# A nanobody against ribosomal protein bS16

A helix-borne tryptophan, flanked by lysine and glutamate side chains and lying near a short isoleucine-rich strand, marks the binding site on the small ribosomal subunit protein bS16 from Aquificota. The binder is a nanobody (VHH). Every structure and binding outcome described here is computed rather than measured.

Target sequence: MAVRIRLAKFGRKHHPIYRIVVMDAKSPREGKYIDILGTYDPKRKVLINVYPEKVKEWVLKGVELSHRAKAILWNHGILKEVVPEGYEMKRVGDYYVFEKRESKKSKGGEAA

Starting nanobody: EVQLVESGGGLVQAGGSLGLSCSASGLTFSDYNMGWYRQAPGKQREFVARILFIDTTFYADTVKGRFTISRDNAKNTVYLQMNSLKPEDTAVYYCSSRDAGPDEYWGQGTLVTVSS

Co-folded model of the target and the binder:
Amino acid sequence: MAVRIRLAKFGRKHHPIYRIVVMDAKSPREGKYIDILGTYDPKRKVLINVYPEKVKEWVLKGVELSHRAKAILWNHGILKEVVPEGYEMKRVGDYYVFEKRESKKSKGGEAA
Amino acid sequence: EVQLVESGGGLVQAGGSLGLSCSASGLTFSDYNMGWYRQAPGKQREFVARILFIDTTFYADTVKGRFTISRDNAKNTVYLQMNSLKPEDTAVYYCSSRDAGPDEYWGQGTLVTVSS
């Protein structure tokens, strides 16, 4: 039911690479990916083959990000680039979500 | 070769309903997330609805409660039921298909015109 943006380990044992992926929240770490948003080389600390439009689509649908996925996408400027004015980042437990800010009424989060 | 073919577009009066379908071939349909996008004249293409291979659905705020996406994996078909149509729903509707890989497939589109 719930989906999340998180890291999945990929590559060889001597050169691990991470994919930033969308997965069912209940899937094991090596479960089937719903989508791949990019690749991160932790040794070089660079994003490879990132898809900013995909990141935008999932984030604006309210999909939660793990701490590590949020950190990478934020620190490399991807989240600032794709999240429009009027959205704010909220922490929900160990995850992050972006929600529209509303000036007169609470967003759906306050009603929950 | 992957092919997506939309059907069901046409002219409908405001307040009416219309059902779209998209038939897919050349792919293992049950592995794919399917979606609908639309593009009005002079506007950017916008997201309408998506159904994941795990049957989770997402909707644009502008269509929630009026549109329903569904899929039939036995028929390799995704559907968009559009109710309570408004003139601002007038657009070319595109079916989309992608798995976790880098490839994204699109249909040619079907025109929906909603008149007052």

Residues are numbered sequentially along each chain, not by an antibody scheme. In the starting model, the binder's CDR2 covers target Ile34 and Trp58, while CDR1 and CDR3 meet the stretch from target Lys32 to Ile36. Each mutant carries one swap in the binder and is compared with the incumbent, the best design up to that point.

## The target's strand and N-terminus

The binder with A100M is predicted to bind far less avidly than the incumbent, here the starting design. Ala100 of CDR3 rests against target Tyr33, Asp35 and Ile36, whereas the methionine mutant cannot be placed reliably on the target. A long side chain probably lacks room where a methyl group fits.

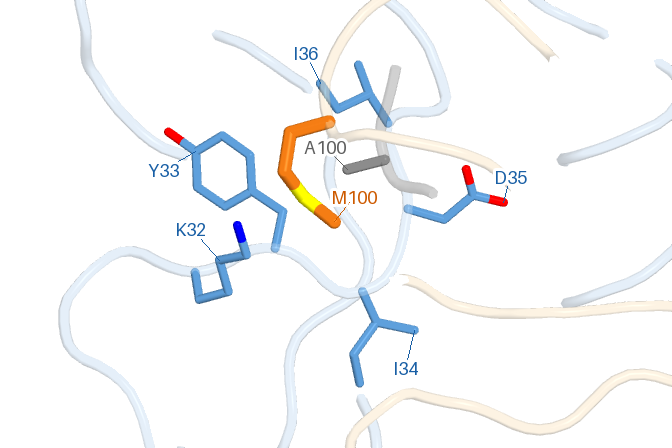
A100M beside target Lys32 to Ile36, with the old side chain gray, the new one orange and the target's residues blue. In every panel, a dashed line is a polar contact in that particular model; the text follows the consensus of the predictions, so the two can differ.

Owing to T56E, the modelled complex weakens sharply. Thr56 of CDR2 only grazes target Met1, and with glutamate no dependable binding mode emerges. So light a contact does not explain the loss, although the added length and charge may be unwelcome here.

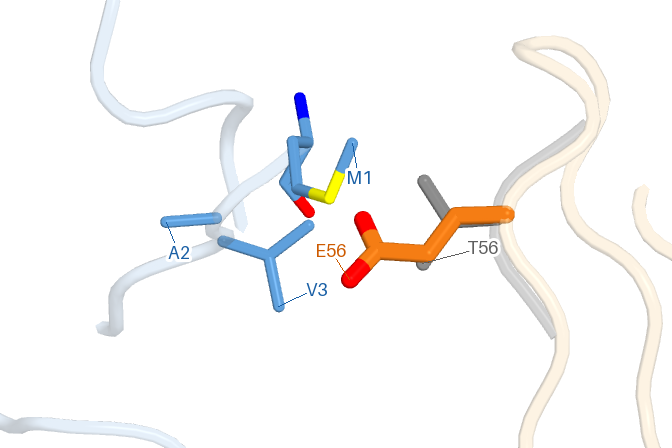
T56E, laid onto the earlier design's pose, near target Met1, Ala2 and Val3.

The predicted effect of A100G on binding is a large reduction. Glycine lacks the methyl group that meets target Tyr33, Asp35 and Ile36, and the mutant's placement becomes uncertain. Together with the methionine result, this suggests a small space that needs filling, though glycine may also loosen the loop.

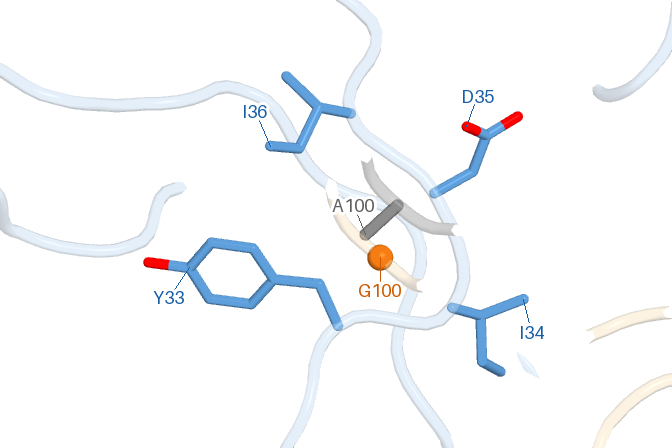
A100G beside target Tyr33, Ile34, Asp35 and Ile36.

## The target's charged side chains

For D31H, the model returns essentially unaltered binding. Asp31 of CDR1 forms a salt bridge with target Lys32, and histidine lies against the same lysine instead. The charge pair seems dispensable, perhaps because contact with the ring compensates. The incumbent keeps Asp31.

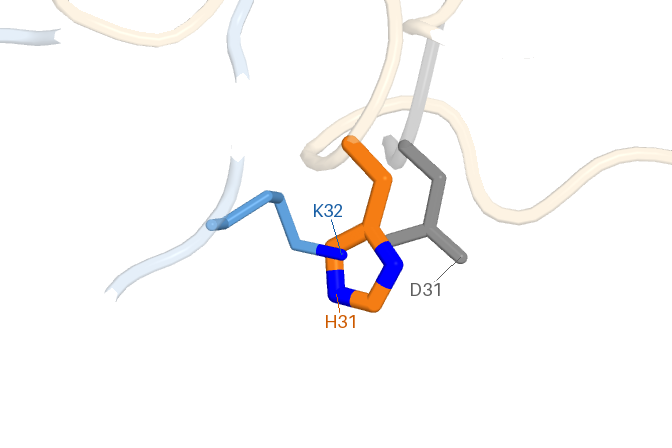
D31H next to target Lys32.

Per the model, binding after R50I moves upward. Arg50 of CDR2 forms a salt bridge with target Glu57 but also brings its positive charge close to target Lys61. Isoleucine gives up the bridge and just brushes Lys61. Relief from repulsion, or from confining a bulky charged group at the interface, plausibly outweighs the lost pairing. This mutant becomes the incumbent.

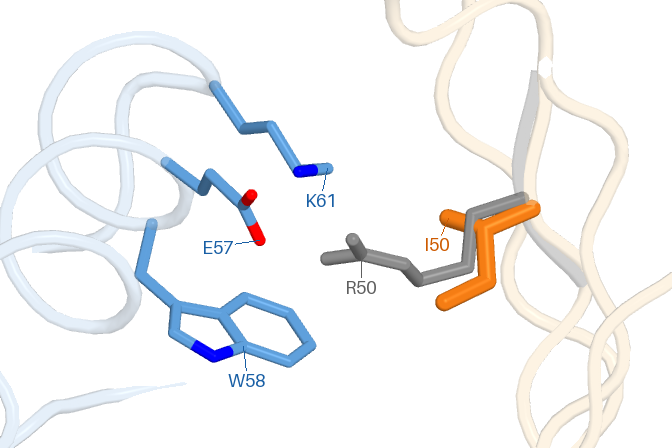
R50I near target Glu57, Trp58 and Lys61.

## The helical face and the CDR3 loop

Carrying F58V, the binder is expected to attach much less firmly. Its Phe58, in CDR2, lies across target Trp58, Lys61 and Val63, and the valine mutant finds no convincing orientation. Valine is also hydrophobic, but is probably too short to cover the surface spanned by the ring.

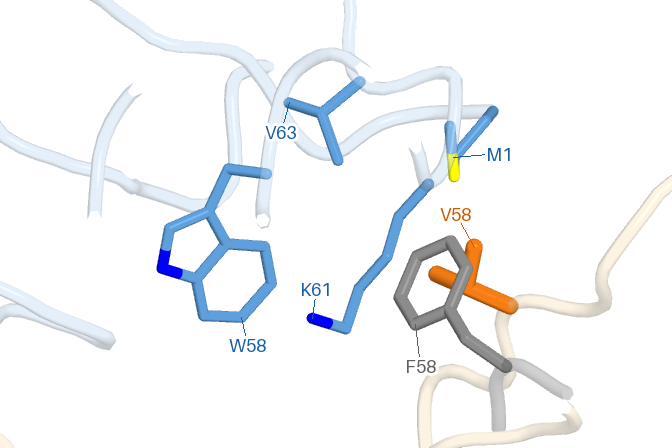
F58V near target Met1, Trp58, Lys61 and Val63.

The binder with A100V should, by prediction, bind less avidly than the incumbent. Valine retains alanine's contacts with target Tyr33 and Ile36 but loses the one with Asp35. The penalty is milder than with methionine, consistent with a tight space in which even modest branching spoils the fit.

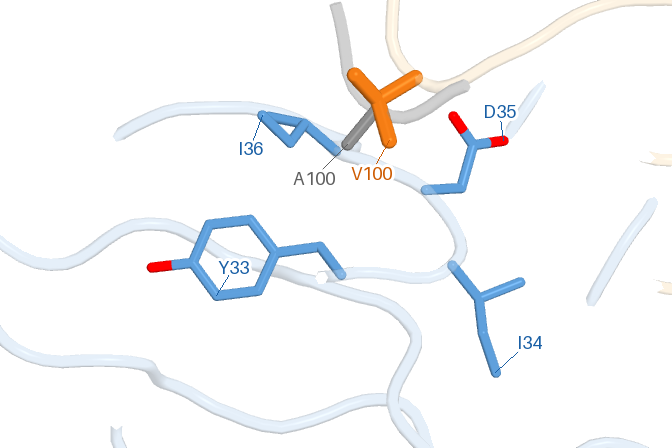
A100V beside target Tyr33, Ile34, Asp35 and Ile36.

With A100G, now made alongside Ile50, the computed complex weakens greatly. Gly100 forms a backbone-to-backbone hydrogen bond with target Ile36, and the backbone of binder Gly101 gains a hydrogen bond to target Lys54. These apparently cannot replace the fit of alanine against target Tyr33, Asp35 and Ile36. Glycine thus fares poorly in both backgrounds.

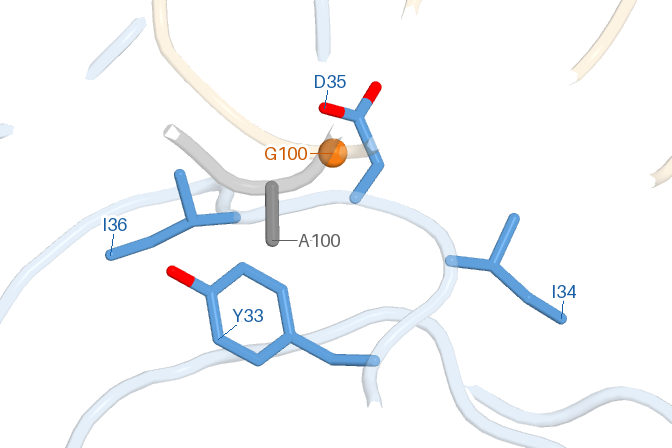
A100G in the Ile50 background, beside target Tyr33, Ile34, Asp35 and Ile36.

The modelled effect of P102F, judged against the incumbent, is a reduction in binding. Pro102 of CDR3 has no lasting contact with the target, while phenylalanine reaches target Lys54. The added contact does not account for the decline. Proline restricts the backbone, so its role may be to hold the loop in shape.

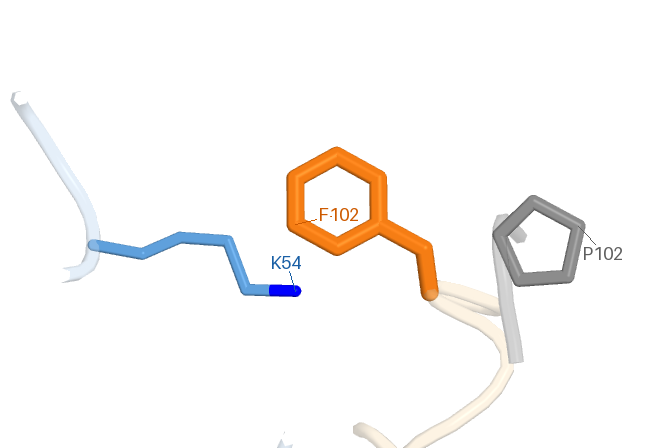
P102F next to target Lys54.

## Around target Ile34 and Trp58

Model output for L52I indicates severely impaired binding. Leu52 of CDR2 nestles against target Ile34 and Trp58, and isoleucine touches the same residues. Elsewhere, binder Ile50 settles against target Lys61 and binder Phe58 reaches target Val3. These contacts leave the loss unexplained, but moving the branch point closer to the backbone may distort the local fit.

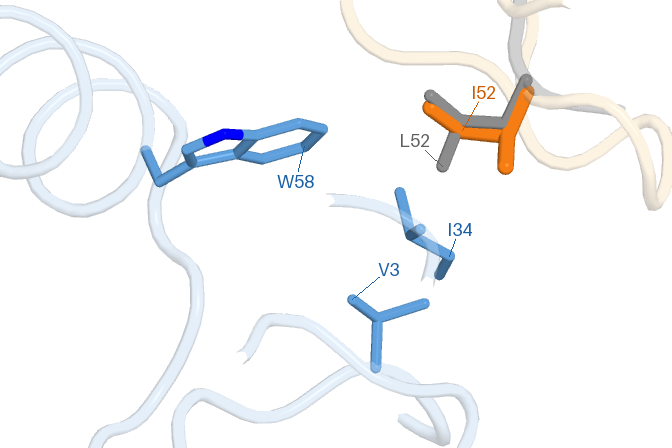
L52I among target Val3, Ile34 and Trp58.

After N33Y, predicted binding moves steeply downward. Asn33 of CDR1 makes a hydrogen bond to the backbone of target Ile34, and the model cannot dock the tyrosine mutant with any certainty. A short amide is well suited to pairing with an exposed backbone, whereas a large ring probably both breaks that bond and crowds the strand.

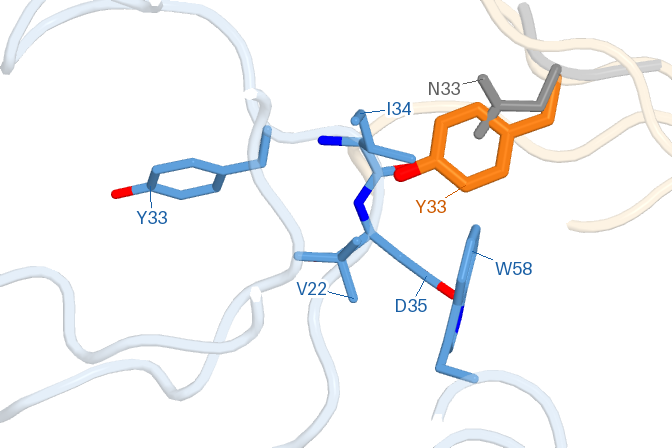
N33Y, laid onto the earlier design's pose, near target Val22, Tyr33, Ile34, Asp35 and Trp58.

Carrying R98H, the binder is predicted to attach about as firmly as the incumbent. Arg98 of CDR3 forms salt bridges with target Asp35 and Glu57 in the starting design, but in the incumbent it only skims target Lys54 and Glu57. Histidine lightly meets target Ile34, Asp35 and Trp58, and binder Ile50 gains closer contact with target Lys61. One set of marginal contacts seems to substitute for another, and Arg98 is retained.

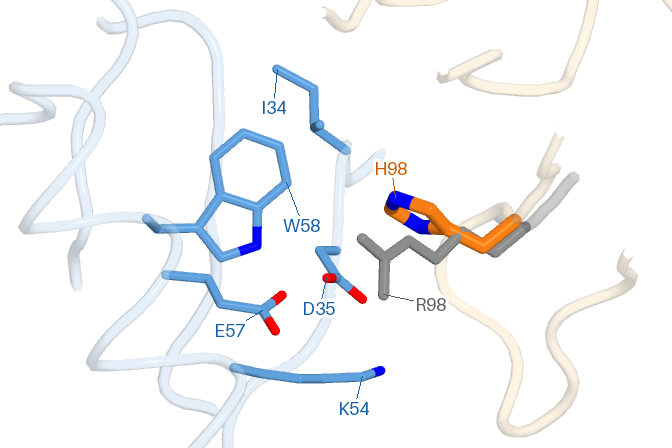
R98H near target Ile34, Asp35, Lys54, Glu57 and Trp58.

The binder with R98L is expected to bind far less avidly than the incumbent. Leucine loses arginine's light contacts with target Lys54 and Glu57 and makes no persistent ones of its own, although binder Ile50 again leans on target Lys61. Since histidine is tolerated, this charged neighbourhood appears to favor a polar side chain without requiring arginine itself.

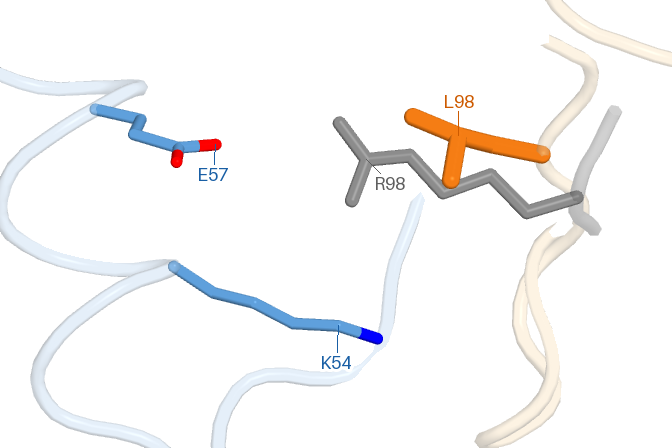
R98L near target Lys54 and Glu57.

Owing to L52Y, the predicted complex weakens substantially. Leucine's contacts with target Ile34 and Trp58 give way to a poorly defined binding mode. Tyrosine adds both bulk and a hydroxyl group. Given that isoleucine also fares badly, the site seems to select for shape as well as hydrophobicity.

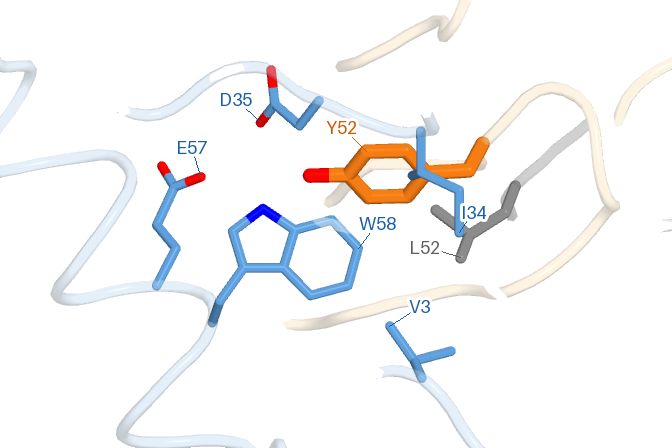
L52Y among target Val3, Ile34, Asp35, Glu57 and Trp58.

The computed effect of F58Q is a large reduction in binding. Without the binder's ring over target Trp58, Lys61 and Val63, the model again settles on no trustworthy arrangement. Glutamine reaches farther than valine but is polar and flexible. Both results point to a need for a broad nonpolar face.

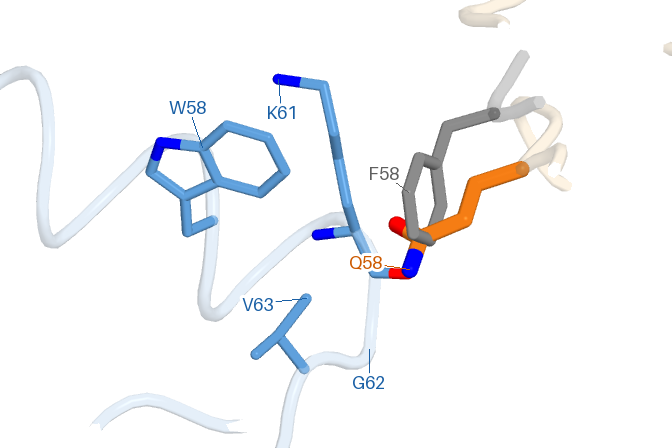
F58Q near target Trp58, Lys61, Gly62 and Val63.

For L52F, the model reports heavily impaired binding. As with tyrosine, the fit against target Ile34 and Trp58 is replaced by an unresolved placement, so the hydroxyl group is unlikely to be the main problem. Aromatic rings appear too bulky here and isoleucine differently shaped, leaving leucine the preferred residue among those tested.

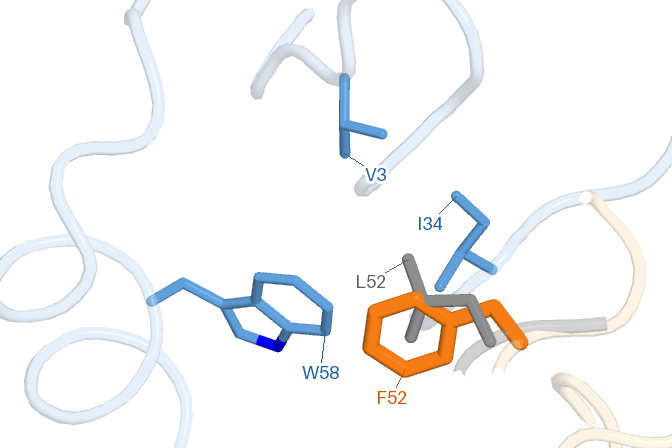
L52F among target Val3, Ile34 and Trp58.

## Beside target Lys61 and Asp35

Per the model, binding after I50V moves neither up nor down to any clear degree. Valine, like isoleucine, makes only glancing contact with target Lys61. This supports the inference that the earlier gain comes from removing arginine more than from a precise fit of isoleucine. Ile50 stays in the incumbent.

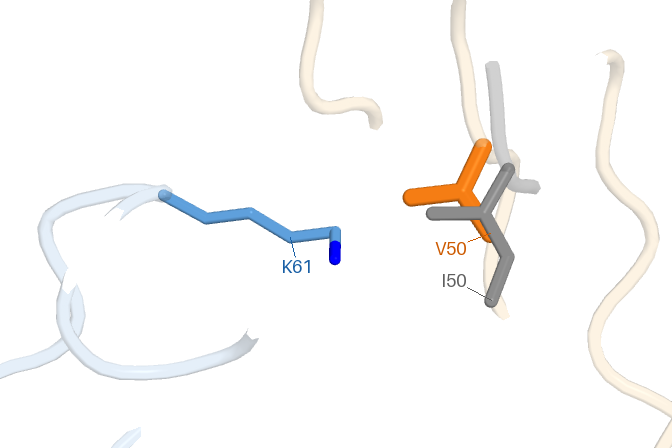
I50V next to target Lys61.

Carrying D99N, the binder is predicted to attach more firmly. Asp99 of CDR3 sits at the fringe of target Ile34 and Asp35, as does the asparagine that replaces it. Elsewhere, binder Ile50 rests more fully against target Lys61, and binder Phe58 gains contact with target Val3. Those shifts also accompany the unfavorable L52I, so a likelier cause is the removal of a negative charge near target Asp35. This mutant becomes the incumbent.

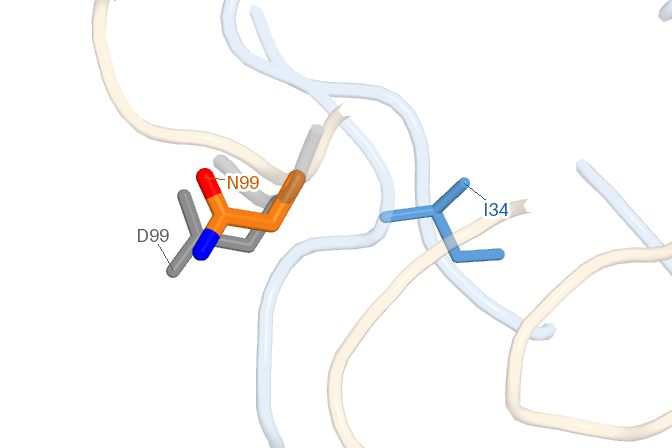
D99N next to target Ile34.

The binder with N99S should bind about as avidly as the incumbent, according to the model. Serine keeps the same faint contacts with target Ile34 and Asp35. The equivalence of these neutral polar residues fits the idea that losing the charge matters more than gaining an amide. Asn99 is retained.

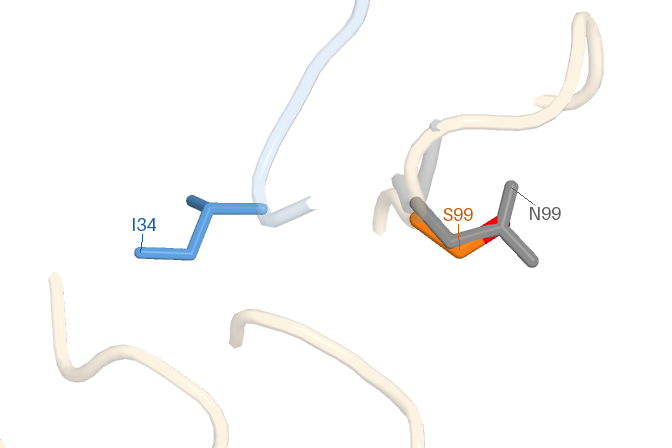
N99S next to target Ile34.

## The resulting complex

The best design overall carries R50I and D99N. It is predicted to bind far better than the starting nanobody, with moderate confidence in the modelled interface.

Final sequence: EVQLVESGGGLVQAGGSLGLSCSASGLTFSDYNMGWYRQAPGKQREFVAIILFIDTTFYADTVKGRFTISRDNAKNTVYLQMNSLKPEDTAVYYCSSRNAGPDEYWGQGTLVTVSS

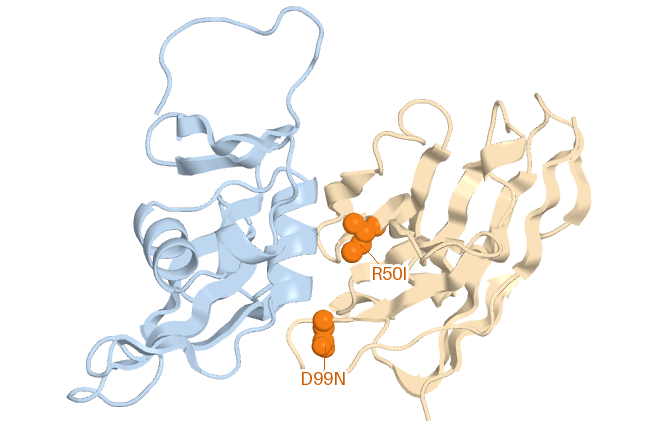
The whole final complex, with the target pale blue, the binder pale orange and the side chains that differ from the start as orange spheres.

## What the target wants from a binder

The predictions favor a closely fitted, largely hydrophobic core. Binder position 52 prefers leucine against target Ile34 and Trp58, and position 58 prefers phenylalanine, which in the final model covers target Val3, Lys61 and Val63. Along the strand, position 100 calls for alanine against target Tyr33, Asp35 and Ile36, and position 33 for asparagine bonded to the backbone of target Ile34. Binder Phe47, Phe53 and Ile54 add further packing, but their importance is untested.

Around that core, the models favor an uncharged aliphatic residue, isoleucine or valine, at binder position 50 and a neutral polar one, asparagine or serine, at 99. Position 98 accepts histidine or arginine, and in the final model the arginine pairs with target Glu57 despite lying near Lys61. Position 31 accepts aspartate or histidine. Thr56 and Pro102 are best retained over the replacements tried.

The predictions argue against arginine at binder position 50, aspartate at 99 and leucine at 98. They also disfavor aromatic rings at 33 and 52, isoleucine at 52, loss of the ring at 58, and either shrinking or enlarging Ala100. On this surface, predicted gains come from removing awkwardly placed charges while preserving the shape of the core.